# Editing an antibody against a bacterial response regulator

The target was this bacterial response regulator sequence: RMMDDSFNYSDQPLVLVVDDVPDNLELMSELLLDSYRVKVASTGINALRIAASDTPPDLILLDVMMPGMDGYEVCRALKQNPRTENIPVIFLT

The starting antibody Fv, numbered sequentially along each chain: VH: QVQLQQSGAELVKPGASVKLSCKASGYESTFYLANWVRQRPEQGLEWIGWILPSNRSTQYNEKFKGKATLTTDTSSSTAYMQLSRLTSEDSAVYFCARTDVFAFTEYWGQGTLVTVSA VL: DIVMTQSPATLSVTPGDRVSLSCRASQSIDDYLHWYQQKSHESPRLLIKYANERASGIPSRFSGSGSGSDFTLSINSVEPEDVGVYYCQNFNFDQSTFGAGTKLELK

Co-folded model of the target and the binder:
């Protein structure tokens, strides 16, 4: 994990990474922390909680294959909620 | 305001099956979990499982797999729980509860008494 | 399976008392801990969600604290209508477990 010490994290875009596999969350976080603030969620429903929070992400990276609420269902829910409908979503395969 | 109305009390014989219903009324999001909870006489709460009506996915407490089957009818805003092969140990009040997936707002039905008697 | 242990089993109090109810998880559950009140012959009522967030309409005398495996529900001035059973629930939207409950009664 490496960070640029001159970088102001408050100005960085916030990325939410959603994946039910802990190793995938860790890997993605390590790759993104150089350039982004990162939040993680291990379930689709918790991703919705975070997306609708007082500090919403600027982008959601969303795994498709998850138990219960899968990535497609999460995306559908995000787009039907006015608080989250404008957050861009990129699916991870 | 959301209100949950559960079906009426059931008196059945051992070995029978019953299907309980939980109908929602009022304005509500389509993204909620329909939970079911058992409370046996003078005992605590036992989570049975949930169903997500939007894609019909389910999660069960392992204890209730094979005992409970959760289904939904989105056109009538009704969640169902079928309990099979009833024994006296299944005599209890069964609650439904609706949990919004965004805000964790939660509404409870009034409970349905099931009595299994020979 | 996660076991939720509540203590004490019964708590006898006088109106105006400050009380604390304990809930301990058998392993870390982060903040996926919710508190319920159930009065006699009623459905459970959500009091606190995510360890420390009051549900809508819940009086400010109720508060929750803790994270990980040790959690507390506090009532800073018990009122007679607070009589009932209080349950903690681990619920992370995958599995759920309730504690056995703490009965709050008046002396």
């Amino acid at each position: 994990r490496m960070m640029d010490d001159s970088f102001n994290y408050s100005d960085q875009p916030l990325v939410l990474v959603v994946d039910d596999v802990p190793d995938n969350l860790e890997l993605m976080s390590e790759l993104l922390l150089d350039s982004y603030r990162v939040k993680v969620a291990s379930t689709g429903i918790n991703a919705l909680r975070i997306a609708a929070s007082d500090t919403p992400p600027d982008l959601i990276l969303l795994d498709v294959m998850m138990p219960g609420m899968d990535g497609y269902e999460v995306c559908r829910a995000l787009k039907q909620n006015p608080r989250t409908e404008n957050i861009p979503v990129i699916f991870l395969t | 305001q959301v209100q949950l109305q559960q079906s009426g009390a059931e008196l059945v014989k051992p070995g029978a099956s019953v299907k309980l219903s939980c109908k929602a009324s009022g304005y509500e999001s389509t993204f909620y979990l329909a939970n079911w909870v058992r409370q046996r006489p003078e005992q605590g709460l036992e989570w049975i499982g949930w169903i997500l009506p939007s894609n019909r996915s389910t999660q069960y407490n392992e204890k209730f797999k094979g005992k409970a089957t959760l289904t939904t009818d989105t056109s009538s805003s009704t969640a169902y729980m079928q309990l099979s092969r009833l024994t006296s140990e299944d005599s209890a009040v069964y609650f439904c509860a609706r949990t919004d997936v965004f805000a964790f707002t939660e509404y409870w039905g009034q409970g349905t008494l099931v009595t299994v008697s020979a | 399976d996660i076991v939720m242990t509540q203590s004490p089993a019964t708590l006898s109090v006088t109106p105006g008392d400050r009380v604390s109810l304990s809930c301990r998880a058998s392993q870390s559950i982060d903040d996926y801990l919710h508190w319920y009140q159930q009065k006699s012959h009623e459905s459970p009522r959500l009091l606190i969600k995510y360890a420390n967030e009051r549900a809508s309409g819940i009086p400010s005398r109720f508060s929750g604290s803790g994270s990980g495996s040790d959690f507390t529900l506090s009532i800073n001035s018990v009122e007679p209508e607070d009589v009932g059973v209080y349950y903690c629930q681990n619920f992370n939207f995958d599995q759920s477990t309730f504690g056995a409950g703490t009965k709050l009664e008046l002396k």

All structures and binding outcomes here are computer predictions, not measurements.

## Light Phe93 to Gly

Light Phe93, in CDR-L3, rested against the target's Ile45. When its replacement by Gly was modeled, the complex was stabilized, and this became the baseline. Gly only grazed target Thr43 and Ile45, but the backbone of light Asn92 gained a hydrogen bond to Thr43. Removing the ring may have let the loop settle more comfortably.

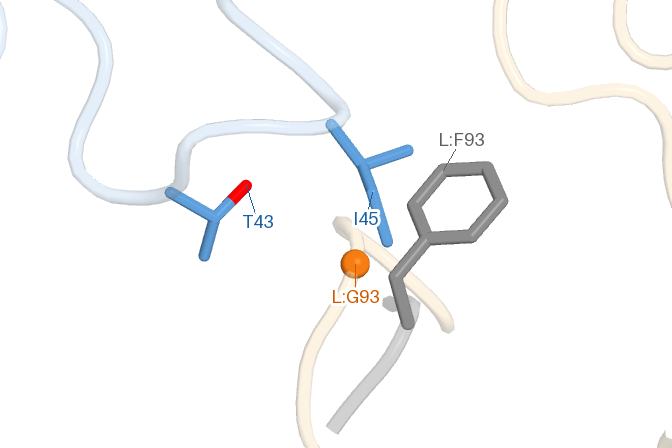
Light Phe93 to Gly near target Thr43 and Ile45, with the old side chain gray, the new residue orange and the target blue. Throughout, dashed lines are the polar contacts of just the one model drawn; some don't hold up in repeat predictions, and the text doesn't count them.

## Heavy Leu33 to Val, light Tyr32 to Val

Heavy Leu33 packed against target Ile45, while light Tyr32 lay against target Asn46 and hydrogen-bonded to it. With both changed to Val, predicted binding deteriorated, so the baseline stayed. Heavy Val33 scarcely reached Ile45, and light Val32 had no lasting target contact. Either shortening could have been responsible.

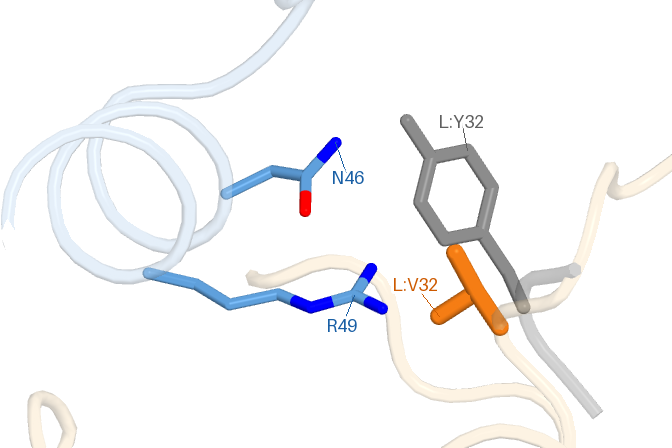
Light Tyr32 to Val, with target Asn46 and Arg49.

## Heavy Trp50 to Lys, light Gly93 to Asn

Heavy Trp50, in CDR-H2, covered target Gly68, and light Gly93 brushed target Thr43 and Ile45. The variant with Lys and Asn in their places was predicted to bind far worse and was dropped. Lys made no steady contact, Asn merely skimmed Thr43, and light Asn92 lost its backbone bond. Losing a flat ring and crowding CDR-L3 may both have hurt.

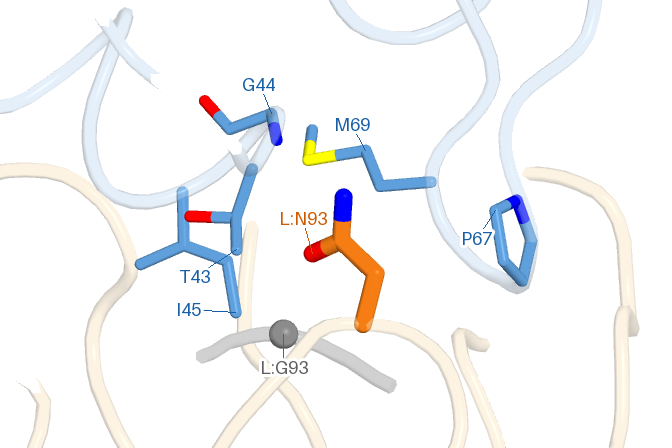
Light Gly93 to Asn near target Thr43, Ile45 and Pro67, with the old binder laid onto the new pose.

## Light Asp94 to Leu, light Ser96 to Ala

In CDR-L3, light Asp94 hardly touched target Thr43, and light Ser96 had no regular partner. The computed verdict on Leu94 with Ala96 was improved binding, and both joined the baseline. Leu packed against Thr43 and Pro67 in the target's loops, while Ala stayed out of contact. A hydrophobic side chain plausibly suited that patch, although neither edit was tested alone.

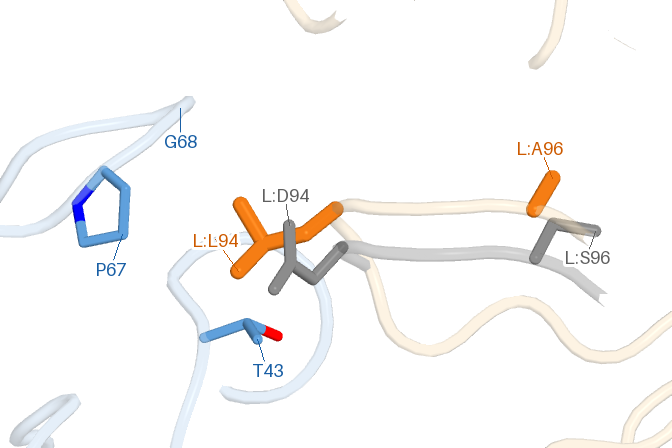
Light Asp94 to Leu and Ser96 to Ala, with target Thr43, Pro67 and Gly68.

## Heavy Ser54 to Leu, heavy Asn55 to Asp

Both CDR-H2 residues met target Glu73, heavy Ser54 through a hydrogen bond and heavy Asn55 through packing. Against the baseline, the Leu54 and Asp55 variant was predicted to be far weaker, and it was discarded. It could not be placed reliably on the target, leaving its contacts unknown. Leu lacks a hydroxyl to donate to Glu73, and Asp might have repelled that acid.

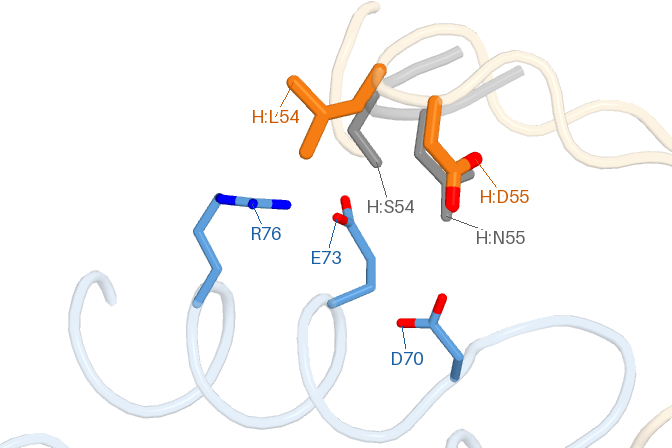
Heavy Ser54 to Leu and Asn55 to Asp, laid onto the earlier pose beside target Asp70, Glu73 and Arg76.

## Heavy Phe31 to Gln, light Tyr50 to Ala

Heavy Phe31, in CDR-H1, lay on the target helix at Arg76, Ala77 and Gln80, and light Tyr50 packed against target Arg49. When Gln31 and Ala50 were modeled together, the complex was greatly destabilized, and neither was kept.

Gln hydrogen-bonded to Glu73 and the helix backbone, while Ala barely reached Arg49, which light Tyr32 now leaned on. In CDR-H3, heavy Val101 lost target Ile45, and heavy Phe102 lost target Ala77 and Asn81. The new bonds apparently could not make up for removing both rings.

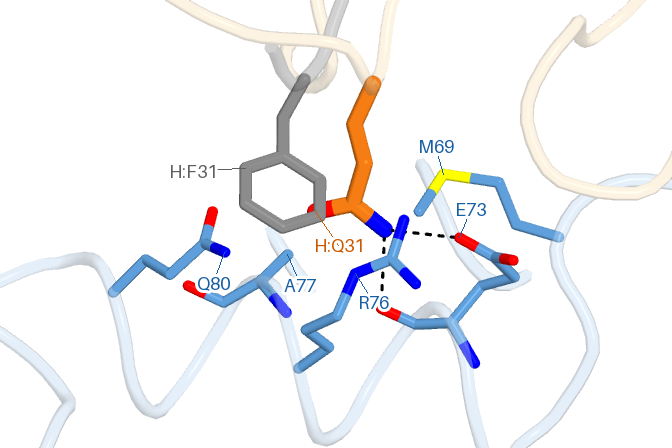
Heavy Phe31 to Gln, with target Glu73, Arg76, Ala77 and Gln80.

## Heavy Ser57 to Asn

Heavy Ser57 hydrogen-bonded to the backbone of target Gly68. For the Asn variant, predicted binding persisted essentially unchanged, and the baseline kept Ser. Asn made the same bond, suggesting that either small polar side chain could serve.

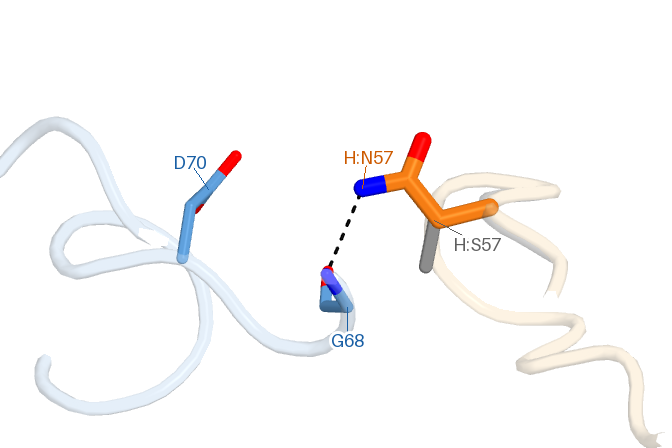
Heavy Ser57 to Asn, with target Gly68 and Asp70.

## Light Gly93 to Tyr

Light Gly93 sat in faint contact with target Thr43 and Ile45. The Tyr variant was predicted to bind far worse and was set aside. Its ring packed on Ile45, but heavy Trp50 lost target Gly68, and light Asn92 lost its backbone bond to Thr43. The added contact seemed to come at its neighbors' expense.

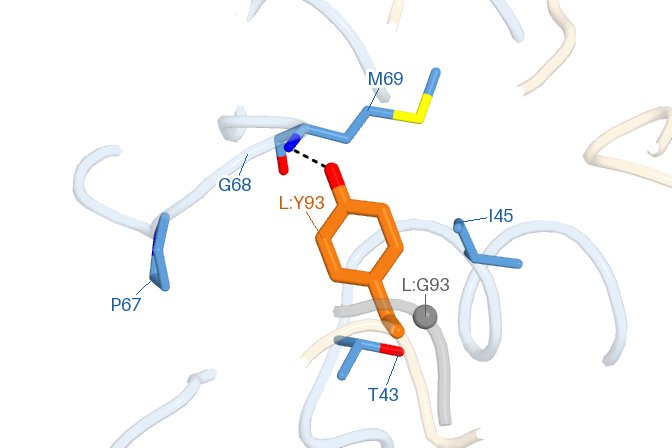
Light Gly93 to Tyr, with target Thr43, Ile45 and Gly68.

## Heavy Phe31 to Trp, light Tyr32 to Leu

Heavy Phe31 touched target Arg76, Ala77 and Gln80, while light Tyr32 packed against and bonded to target Asn46. The computed verdict on Trp31 with Leu32 was improved binding, making this the baseline.

Trp kept those partners, extended to target Met69 and Glu73, and hydrogen-bonded to Gln80. Leu only brushed target Asn46 and Arg49, but the light Asn92 backbone now bonded to Asn46. Trp's broader ring, with its NH donor, offered a likely explanation, though the two edits were never separated.

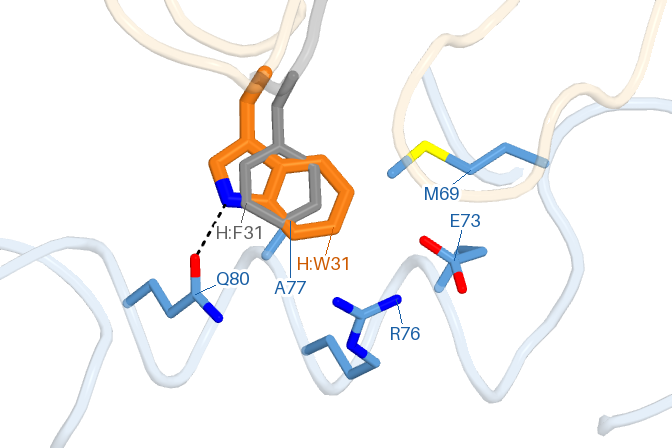
Heavy Phe31 to Trp, with target Met69, Glu73, Arg76, Ala77 and Gln80.

## Light Gly93 to Ser

Light Gly93 still only skimmed target Thr43 and Ile45. Compared with the baseline, the Ser variant's predicted binding was weaker, so Gly stayed. Ser packed on Ile45, but hydrogen bonds vanished between heavy Ser57 and target Gly68, and between light Asn92 and target Asn46. Even a small side chain may have crowded or constrained the loop.

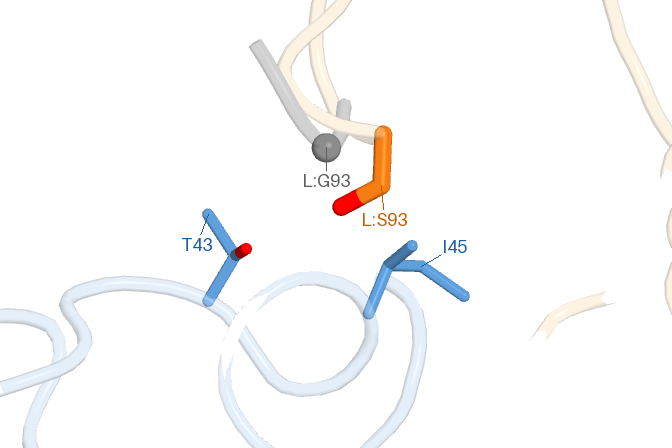
Light Gly93 to Ser, with target Thr43 and Ile45.

## Heavy Asn55 to Ser, light Asn92 to Asp

Heavy Asn55 rested on target Glu73, and light Asn92 bonded through its backbone to target Asn46. When Ser55 and Asp92 were modeled, the complex's stability was about the same, and the baseline stood. Ser hydrogen-bonded to Glu73, and Asp preserved the Asn46 bond, presumably because that bond did not involve the side chain.

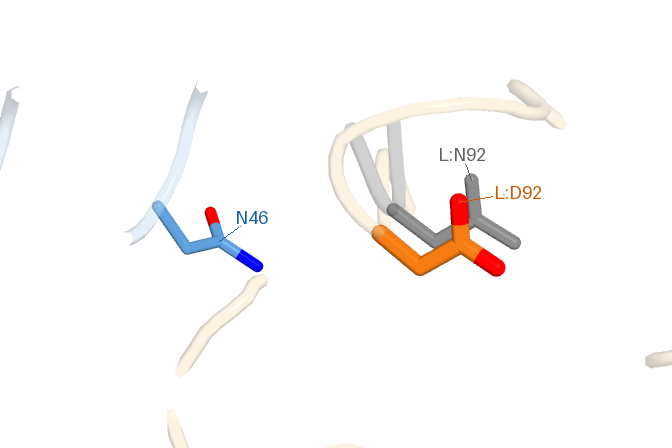
Light Asn92 to Asp, with target Asn46.

## Heavy Leu52 to Val

Heavy Leu52, in CDR-H2, spanned target Met69 and Glu73. For the Val variant, predicted binding deteriorated, and Leu was retained. Val reached only Met69, and heavy Ser54 lost its bond to Glu73. Leu's extra length probably helped seat this loop.

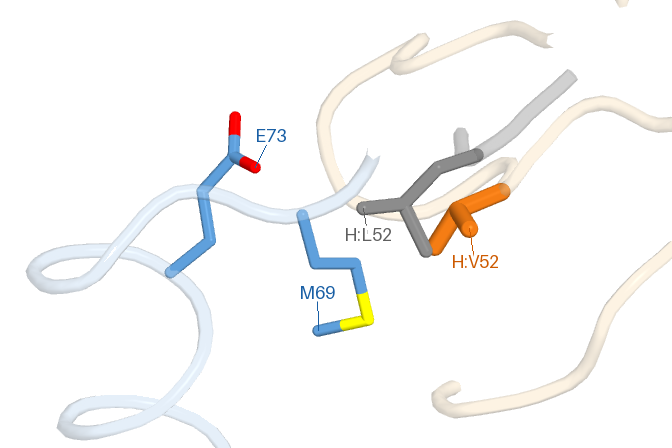
Heavy Leu52 to Val, with target Met69 and Glu73.

## Heavy Thr30 to Ile, heavy Asn55 to Ser

Heavy Thr30 just grazed target Gln80, and heavy Asn55 packed against target Glu73. The variant with Ile30 and Ser55 was predicted to bind about as well, and was not carried forward. Ile found no steady partner, while Ser both touched and bonded to Glu73. Position 30 appeared peripheral.

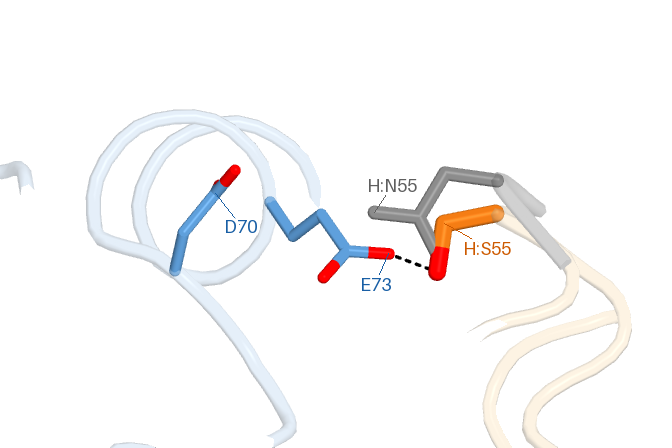
Heavy Asn55 to Ser, with target Asp70 and Glu73.

## Heavy Asn55 to Ser

This step changed only heavy Asn55, the residue lying against target Glu73. The computed verdict on Ser was essentially unchanged binding, so Asn remained. Ser traded packing for a hydrogen bond to Glu73. An apparently even exchange like this is plausible because polar groups must give up water to bond with each other.

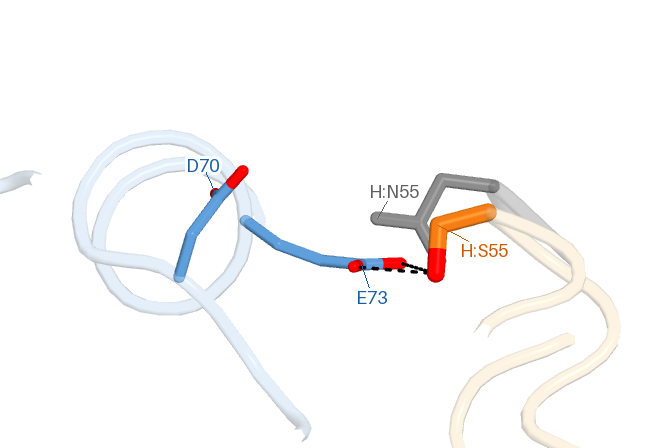
Heavy Asn55 to Ser as a single edit, with target Asp70 and Glu73.

## Light Leu94 to Arg

Light Leu94 packed against target Thr43 and Pro67. Relative to the baseline, Arg gave weaker predicted binding and was not adopted. It kept Pro67 but lost Thr43, and light Asn92 lost its bond to target Asn46, although heavy Gln59 gained contact with target Gly68. With the earlier Asp, this suggested that the patch preferred a hydrophobic group to either charge.

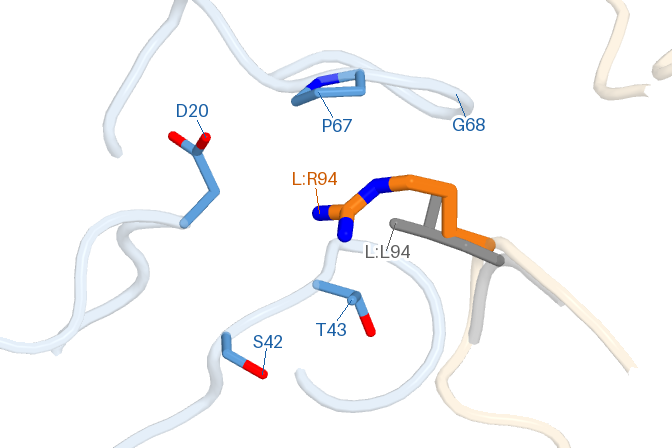
Light Leu94 to Arg, with target Thr43, Pro67 and Gly68.

## Heavy Asn55 to Ser, heavy Phe104 to Leu

Heavy Asn55 touched target Glu73, whereas heavy Phe104, in CDR-H3, had no steady target contact. When Ser55 and Leu104 were modeled, the complex was greatly destabilized, and the baseline held.

Ser packed on Glu73, and Leu remained off the target. Heavy Trp31 lost target Gln80, which bonded to heavy Ser29 and Thr30 instead, and heavy Leu52 lost target Met69. Since Ser55 alone had been neutral, Leu104 was the likely cause, perhaps because Phe supported the binding loops from within.

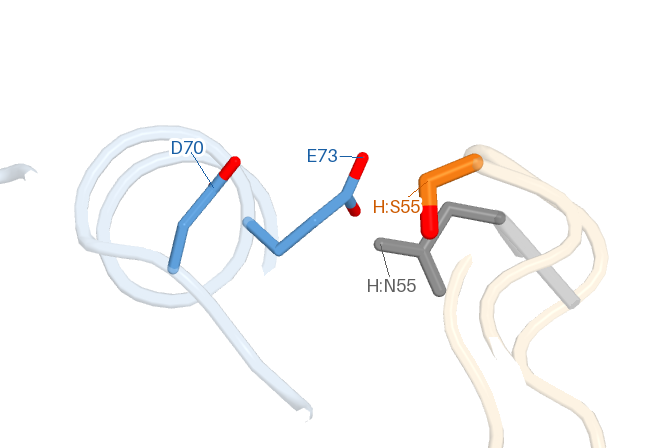
Heavy Asn55 to Ser in this variant, with target Asp70 and Glu73.

## Light Gly93 to Asp

Light Gly93 made only glancing contact with target Thr43 and Ile45. For the Asp variant, predicted binding deteriorated, and Gly stayed. Asp packed on target Thr43, Ile45 and Gly68 and bonded to the backbone of Gly44 and Ile45. However, heavy Ser57 and light Asn92 lost their hydrogen bonds, and heavy Val101 lost Ile45. Again, a side chain here seemed to disturb the surrounding fit.

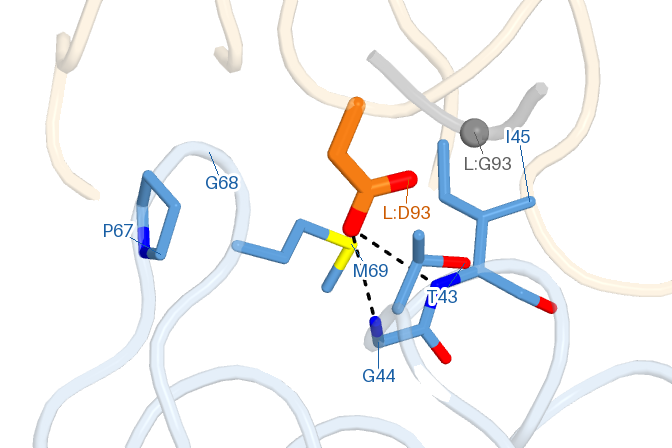
Light Gly93 to Asp, with target Thr43, Gly44, Ile45 and Gly68.

## Heavy Phe104 to Leu, light Asn92 to Asp

Heavy Phe104 lacked a regular target partner, and light Asn92's backbone bonded to target Asn46. The variant with Leu104 and Asp92 was predicted to bind far worse and was dropped. Leu still made no steady contact, Asp's backbone bonded to target Thr43 instead, and light Glu53 lost its salt bridge to target Arg49. Asp92 had been tolerated earlier, so suspicion again fell on Leu104, though direct contacts could not explain its effect.

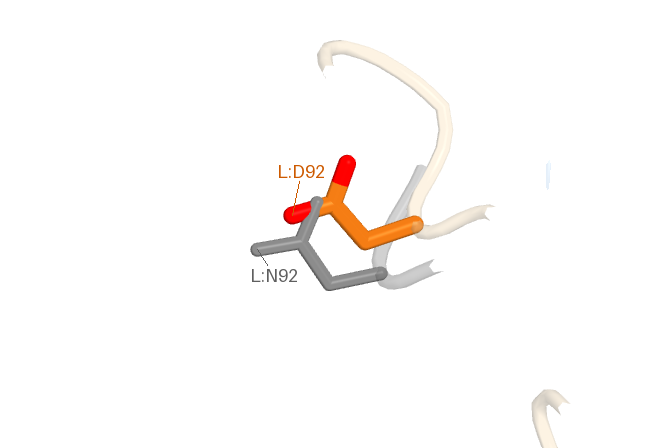
Light Asn92 to Asp, with no target residue close enough to be drawn.

## What the predictions favor against this target

The best design carried heavy Trp31 and light Leu32, Gly93, Leu94 and Ala96. It had a confidently modeled interface and was predicted to bind far better than the start.

Its sequences were: VH: QVQLQQSGAELVKPGASVKLSCKASGYESTWYLANWVRQRPEQGLEWIGWILPSNRSTQYNEKFKGKATLTTDTSSSTAYMQLSRLTSEDSAVYFCARTDVFAFTEYWGQGTLVTVSA VL: DIVMTQSPATLSVTPGDRVSLSCRASQSIDDLLHWYQQKSHESPRLLIKYANERASGIPSRFSGSGSGSDFTLSINSVEPEDVGVYYCQNFNGLQATFGAGTKLELK

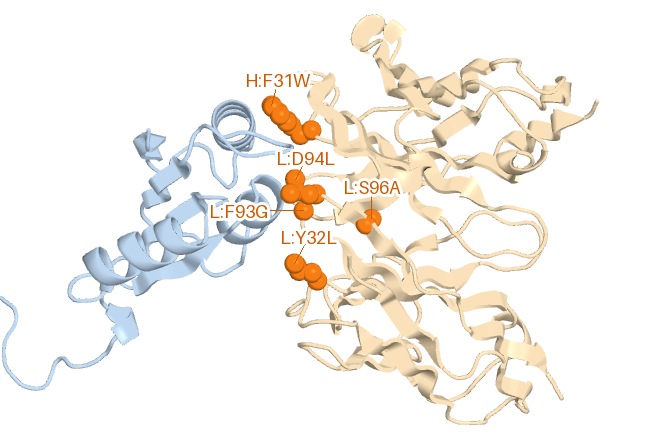
The final complex, with the target pale blue, the binder pale orange and side chains that differ from the start as orange spheres.

The predictions favored a broad aromatic at heavy 31, covering the target from Met69 to Gln80, and Leu at heavy 52 across target Met69 and Glu73. Small neutral polar residues suited heavy 54 and 55 beside Glu73, and heavy 57 at the target's Gly68 backbone, with heavy Trp50 packed alongside.

Hydrophobic heavy Leu33, Val101 and Phe102 together covered target Ile45, Leu48, Ala77 and Asn81. Target Arg49 took salt bridges from light Asp31 and Glu53 and packing from light Tyr50. In CDR-L3, the favored arrangement was a backbone bond from light 92 to target Asn46, Gly at 93, and Leu at 94 against target Thr43 and Pro67.

The predictions argued against any side chain tried at light 93, charge at light 94, and shortening heavy Leu52. Less directly, because the edits came in pairs, they warned against Leu54 with Asp55 in the heavy chain, removing the rings at heavy 31 or at position 50 of either chain, and shrinking heavy Phe104, even though it made no steady contact with the target.